The target was a CENP-V/GFA domain-containing protein, with this sequence: MLPHQPRHLLRWLSFNVRRMASAIEGGCLCGGVRYRLHVRPKQGSDCHCEDCRRASAAPYVTWCSVPSKAIEVLSGELRRVSYADRLRSFASCCGTPLFIQDEVSSEWIDVTVASLDDPKTFPPEVAIWTEDKLPWVKLDPSRRAFRRSRDENA

The starting design was an 85-residue minibinder: MIEVLEVDPFYNKIEDEVIIYVKFKDEDGNILEGLQGVDESQLKEENVIIEFQPYDPDSLIPVGKPVKIKLSEKDSKEALELIKQ

Every structure and binding outcome here was computed, and none was measured in an experiment.

Let's begin with isoleucine in place of the binder's Phe10, a residue on the first strand whose ring rested against the target's His38 and Glu72. With this mutation, the complex was predicted to form far less readily. The variant had no reliable placement on the target, so there were no new contacts to read. Isoleucine is hydrophobic too, which suggested that the size or flatness of the ring mattered. The starting design remained the parent, meaning the best design so far and the basis for the next variant.

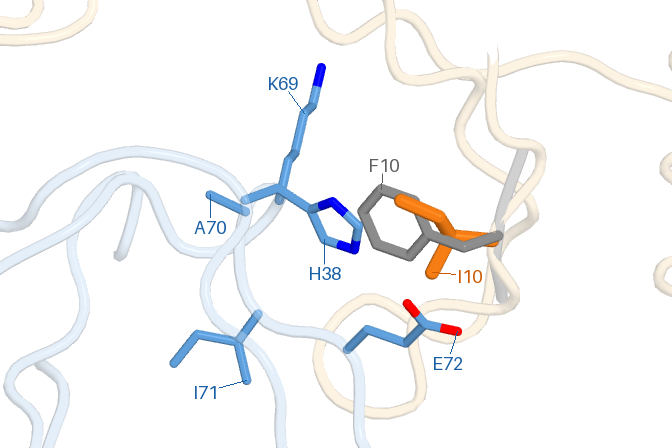
Isoleucine in place of Phe10, with the old side chain gray, the new one orange, and target residues including His38, Ala70 and Glu72 blue. Each close-up shows one of several predicted models, with close polar atoms joined by dashes; the text goes by what most predictions agree on, which may be fewer bonds.

The next variant put aspartate in place of Phe10, again opposite the target's His38 and Glu72. Checked in silico, it looked like a severe downgrade, and no trustworthy complex emerged. Aspartate would have offered little packing surface and brought a negative charge near Glu72, and either could have hurt.

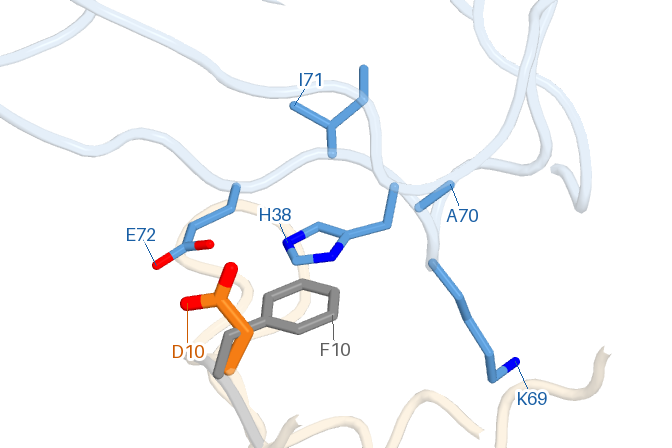
Aspartate in place of Phe10, laid onto the parent's pose beside the target's His38, Ala70 and Glu72.

Then came tyrosine in place of Ile14. This binder loop residue nestled against the target's Ile71, Phe99 and Ile109, while its backbone formed a hydrogen bond with Arg80. The computed binding call was a large loss. The variant could not be positioned with any certainty, and a plausible reading was that this hydrophobic patch lacked room for a long, rigid ring with a polar tip.

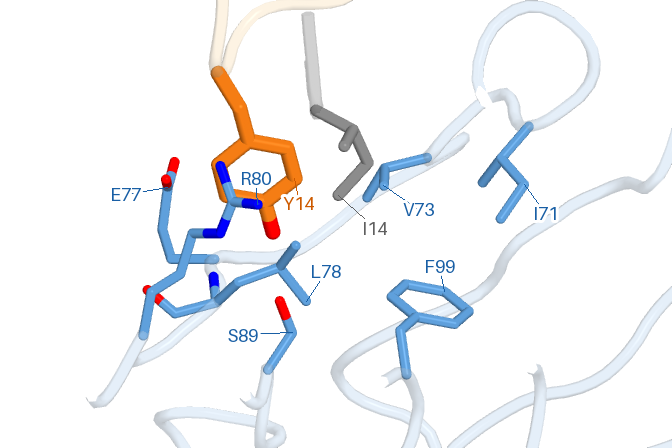
Tyrosine in place of Ile14, overlaid on the parent's pose near the target's Ile71, Leu78, Arg80 and Phe99.

Back on the first strand, threonine went in place of Phe10, the ring that lay against the target's His38 and Glu72. The prediction was that this complex would form much less readily, and the binding geometry was left unresolved. Small, branched and partly polar, threonine probably could not cover the surface that the ring had covered.

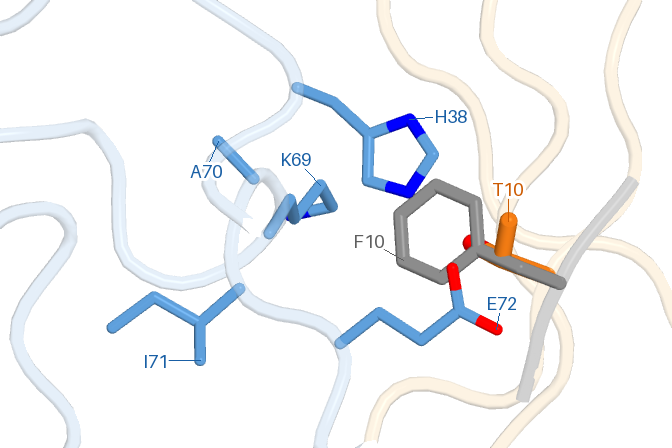
Threonine in place of Phe10, superimposed on the parent's pose with the target's His38, Lys69 and Glu72.

Now consider leucine in place of Glu15. In the binder's loop, the glutamate had both touched the target's Ser68 and made a hydrogen bond to it. In silico, this looked like a major upgrade. Leucine gave up the hydrogen bond but lay against both Ser68 and Lys69 of the target. Remember that lysine has a long hydrocarbon stem beneath its charge, so a nonpolar neighbour can suit it well. That broader packing likely outweighed the lost bond, and the Leu15 variant became the parent.

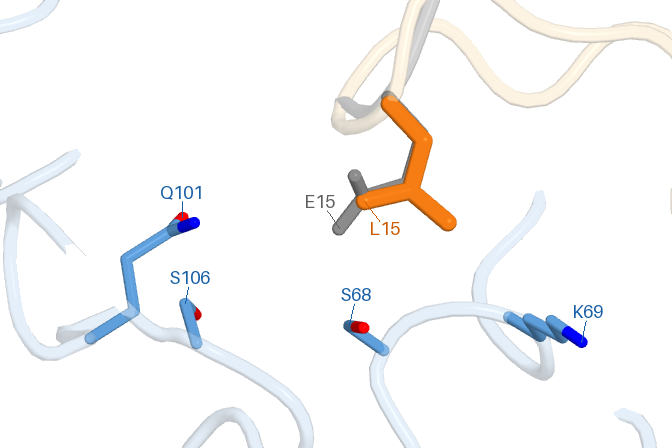
Leucine in place of Glu15, with the target's Ser68, Lys69, Gln101 and Ser106.

On that parent, isoleucine went in place of Lys13. This loop lysine leaned on the target's Val73, donated a hydrogen bond to the backbone of Gly76 and formed a salt bridge with Glu77. The predicted effect on binding was a heavy loss. Isoleucine kept only the Val73 contact. The missing polar interactions were one possible cause, but the mutation also put a hydrophobic side chain that branches close to the backbone into a loop, and this variant alone could not separate those effects.

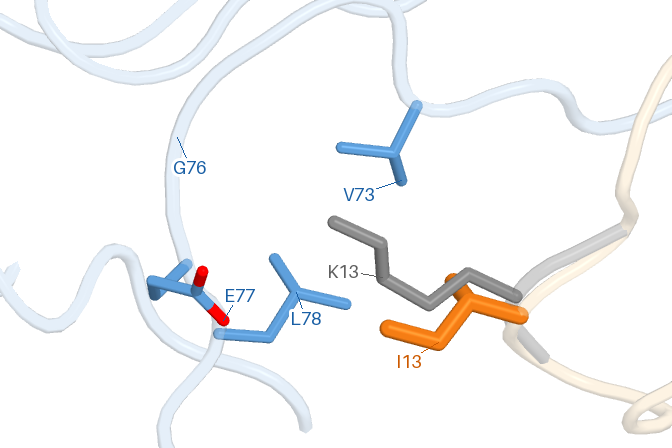
Isoleucine in place of Lys13, with the target's Val73, Gly76, Glu77 and Leu78.

One residue along, arginine was tried in place of Ile14, which in this parent touched the target's Ile71 and Phe99. The two proteins were predicted to come together far less readily. No dependable arrangement was found for them. Arginine is long and charged, and pushing it into a hydrophobic patch, with the target's own Arg80 nearby, was presumably costly. Like tyrosine, it may also simply have been too big.

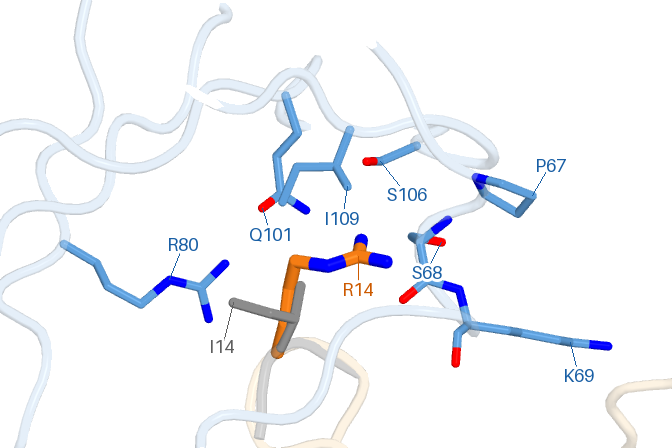
Arginine in place of Ile14, laid onto the parent's pose near the target's Ser68, Arg80, Gln101 and Ile109.

On the binder's second strand, alanine went in place of Ile19, whose side chain lay against the target's Lys69. On computation, that looked like a steep downgrade. The model gave no convincing bound position, but alanine's single methyl group probably fell short of Lys69. It may also have left the binder's own sheet less well supported.

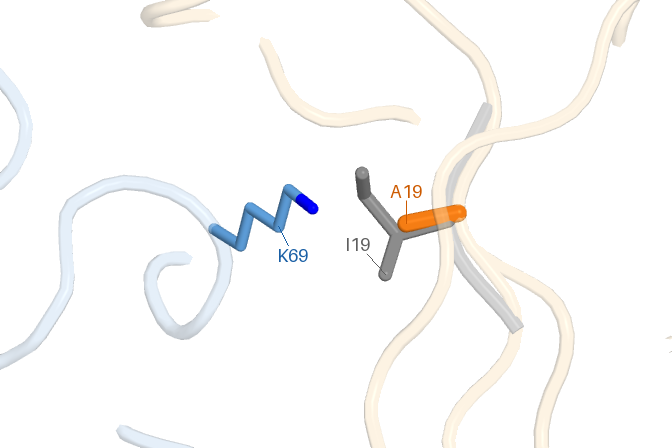
Alanine in place of Ile19, overlaid on the parent's pose beside the target's Lys69.

Another variant had alanine in place of Ser76, in the binder's second helix, where the serine made no consistent contact with the target. The computed call was essentially no change in binding. Alanine made no lasting contact either. It generally suits a helix, but any such benefit did not show up here, and the mutation was not carried forward.

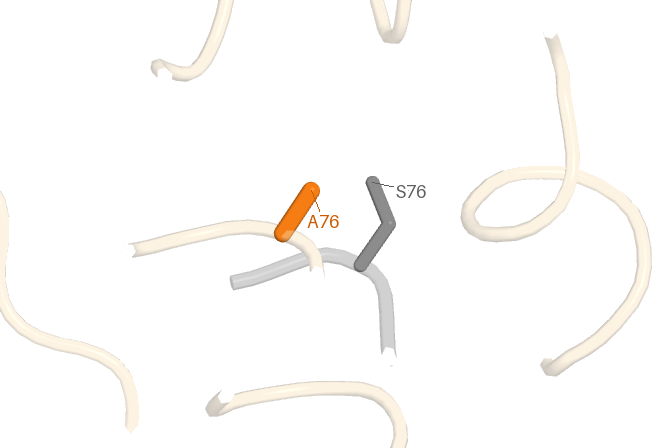
Alanine in place of Ser76, with no target residue close enough to be drawn.

What about leucine in place of Phe10, the binder's contact with His38 and Glu72 of the target? That complex was expected to form far less readily than the parent's, and its structure could not be assigned reliably. Leucine is a fairly large hydrophobic residue without isoleucine's branching next to the backbone, so this strengthened the inference that the site favored a broad aromatic face.

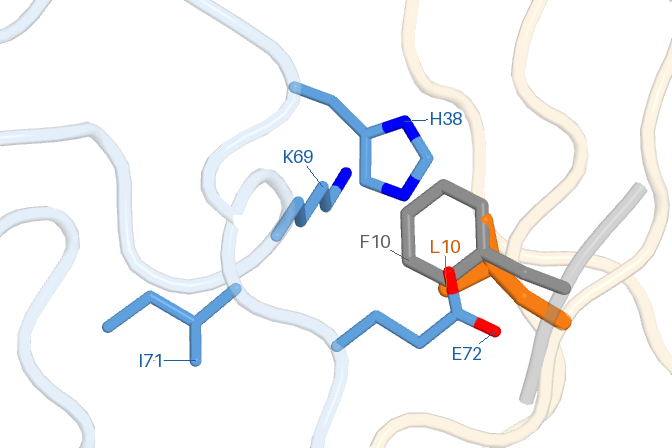
Leucine in place of Phe10, with the target's His38, Lys69, Ile71 and Glu72.

Next was valine in place of Ile14, trimming one carbon from the loop side chain that met the target's Ile71 and Phe99. Checked computationally, it looked like a downgrade. Valine still touched Ile71 and Phe99, and it also showed contact with the target's Ile109 and a backbone hydrogen bond to Arg80, so the contacts alone did not explain the result. Perhaps the smaller side chain filled the space less snugly. The penalty was milder than with tyrosine or arginine, but Ile14 stayed.

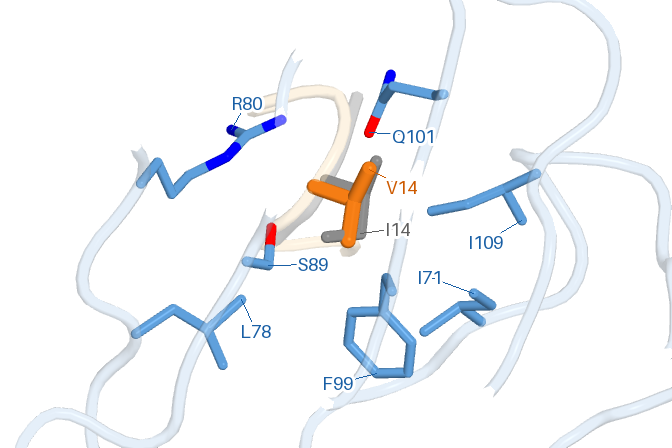
Valine in place of Ile14, with target residues including Ile71, Arg80, Phe99 and Ile109.

Arginine then went in place of Lys25, a residue on the binder's second strand with no steady partner on the target. The binding prediction came back about level with the parent. Arginine found no regular partner either, and exchanging one positive side chain for another there probably altered little that the target could sense. The parent kept its lysine.

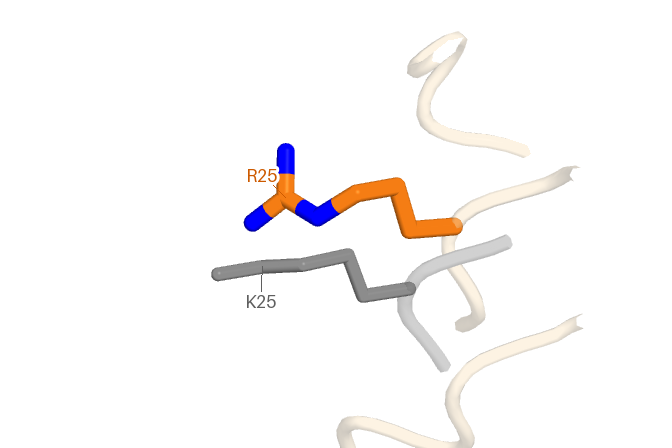
Arginine in place of Lys25, with no target residue near enough to show.

Now take glutamate in place of Lys13, reversing the charge of the loop residue that touched the target's Val73, bonded to the backbone of Gly76 and paired with Glu77. This complex was predicted to form about as readily as the parent's. Glutamate retained only the Val73 contact, just as isoleucine had, yet it escaped isoleucine's large penalty. So the lost salt bridge and hydrogen bond could hardly account for that earlier result by themselves. More likely, the position preferred a flexible side chain with a polar end, of either charge. Lys13 was retained.

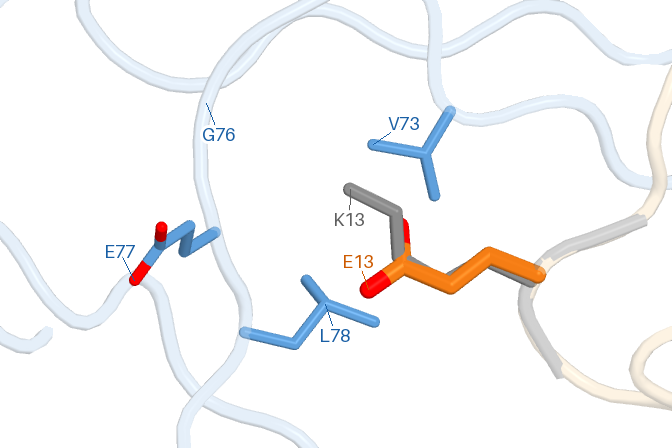
Glutamate in place of Lys13, with the target's Val73, Gly76, Glu77 and Leu78.

On the binder's first strand, asparagine went in place of Asp8. The aspartate had formed a salt bridge with the target's Arg19 in the starting design, but in the current parent it only sat close to the like charge of the target's Glu72. In silico, the mutation looked like an upgrade. Asparagine made no persistent contact with the target, so the benefit probably came from removing a repulsion while keeping a similar shape. This variant, carrying Asn8 and Leu15, became the parent.

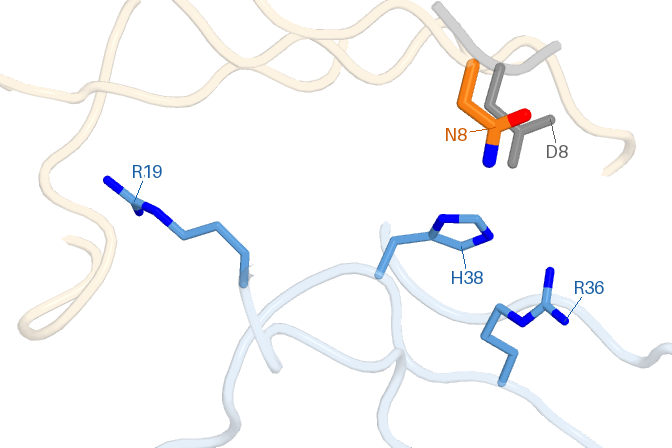
Asparagine in place of Asp8, with the target's Arg19, Arg36 and His38.

Leucine in place of Phe10 then came up again, this time in a parent whose ring touched the target's Ala70 as well as His38 and Glu72. The modelled binding call was a large loss. Once more there was no credible bound arrangement to inspect. Neutralizing position 8, two residues away on the same strand, had apparently not made the ring any easier to replace.

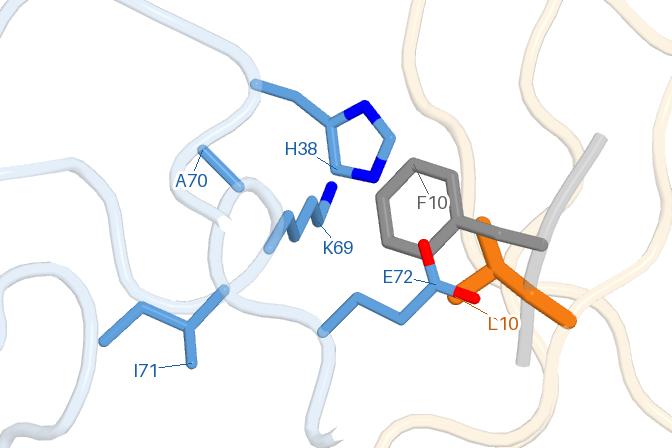
Leucine in place of Phe10, with the target's His38 and the stretch from Lys69 to Glu72.

Over on the binder's third strand, glutamine went in place of Leu35, which sat against the target's Val39, Pro67, Lys69 and Ala70. With that mutation, the complex was predicted to assemble much less readily, and the binder's position became uncertain. Those target residues offer a largely hydrocarbon surface, so glutamine's amide would likely have had to shed water without finding good hydrogen bonds in return. Leu35 stayed.

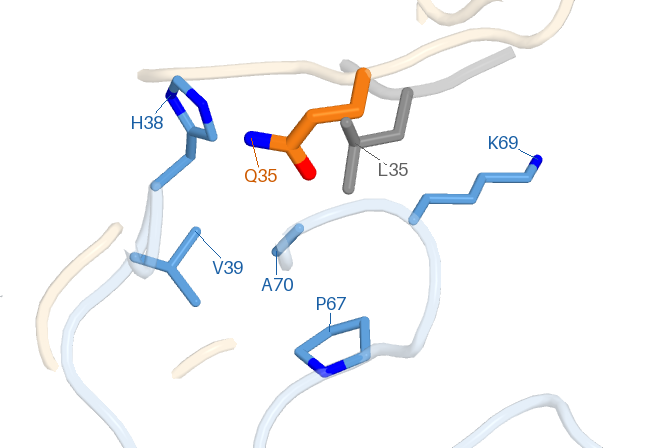
Glutamine in place of Leu35, with the target's His38, Val39, Pro67, Lys69 and Ala70.

Then there was phenylalanine in place of Tyr55, a binder loop residue that rested on the target's Val39. Evaluated in silico, it looked like a step up. Phenylalanine touched the same valine, so no new partner explained the difference. The two side chains differ only by a hydroxyl group, and removing it may have made the ring a better match for a nonpolar neighbour. This mutation was kept.

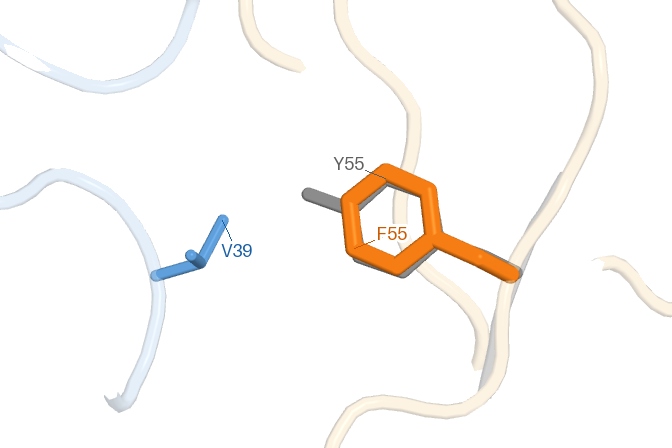
Phenylalanine in place of Tyr55, beside the target's Val39.

That variant was the best of the series, with asparagine in place of Asp8, leucine in place of Glu15 and phenylalanine in place of Tyr55. Its predicted binding ranked far above that of the starting design, and its interface was modelled with confidence.

Here was its sequence: MIEVLEVNPFYNKILDEVIIYVKFKDEDGNILEGLQGVDESQLKEENVIIEFQPFDPDSLIPVGKPVKIKLSEKDSKEALELIKQ

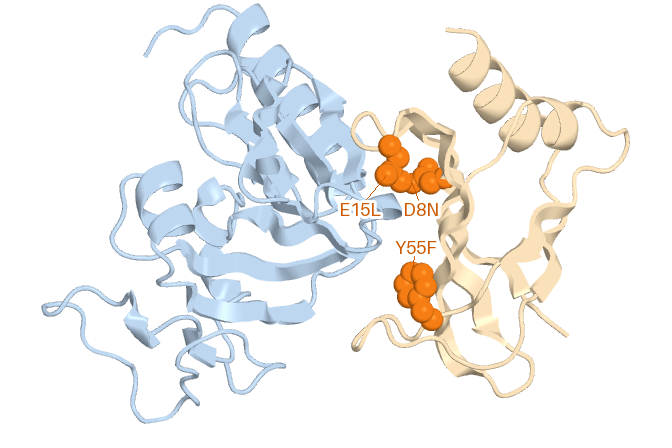
The whole final complex, with the target pale blue, the binder pale orange and the side chains that differ from the start as orange spheres.

So what did this target want from a binder? The predictions favored closely fitted nonpolar side chains. At binder position 10, that meant phenylalanine against the target's His38, Ala70 and Glu72. At position 14, it meant isoleucine on the patch around the target's Phe99 and Ile109, where valine fared worse and tyrosine or arginine far worse. Around the target's Lys69, it meant the binder's Leu15, Ile19 and Leu35, and beside the target's Val39, phenylalanine was preferred to tyrosine at position 55.

In the final model, the binder's Asn12 also formed hydrogen bonds to the target's backbone at Ser68, Lys69 and Ile71. The binder's Tyr21 touched the target's His38 and Val39, and its Leu60 touched Val39 and Trp108. None of these binder positions was varied, so their importance went untested.

Charge played a more selective part. The predictions favored neutral asparagine at position 8, accepted lysine or glutamate at position 13, and were indifferent to the conservative mutations at positions 25 and 76. What they argued against was a negative charge near the target's Glu72, isoleucine at position 13, giving up the ring at position 10, and making the hydrophobic residues around the target's Lys69 smaller or more polar.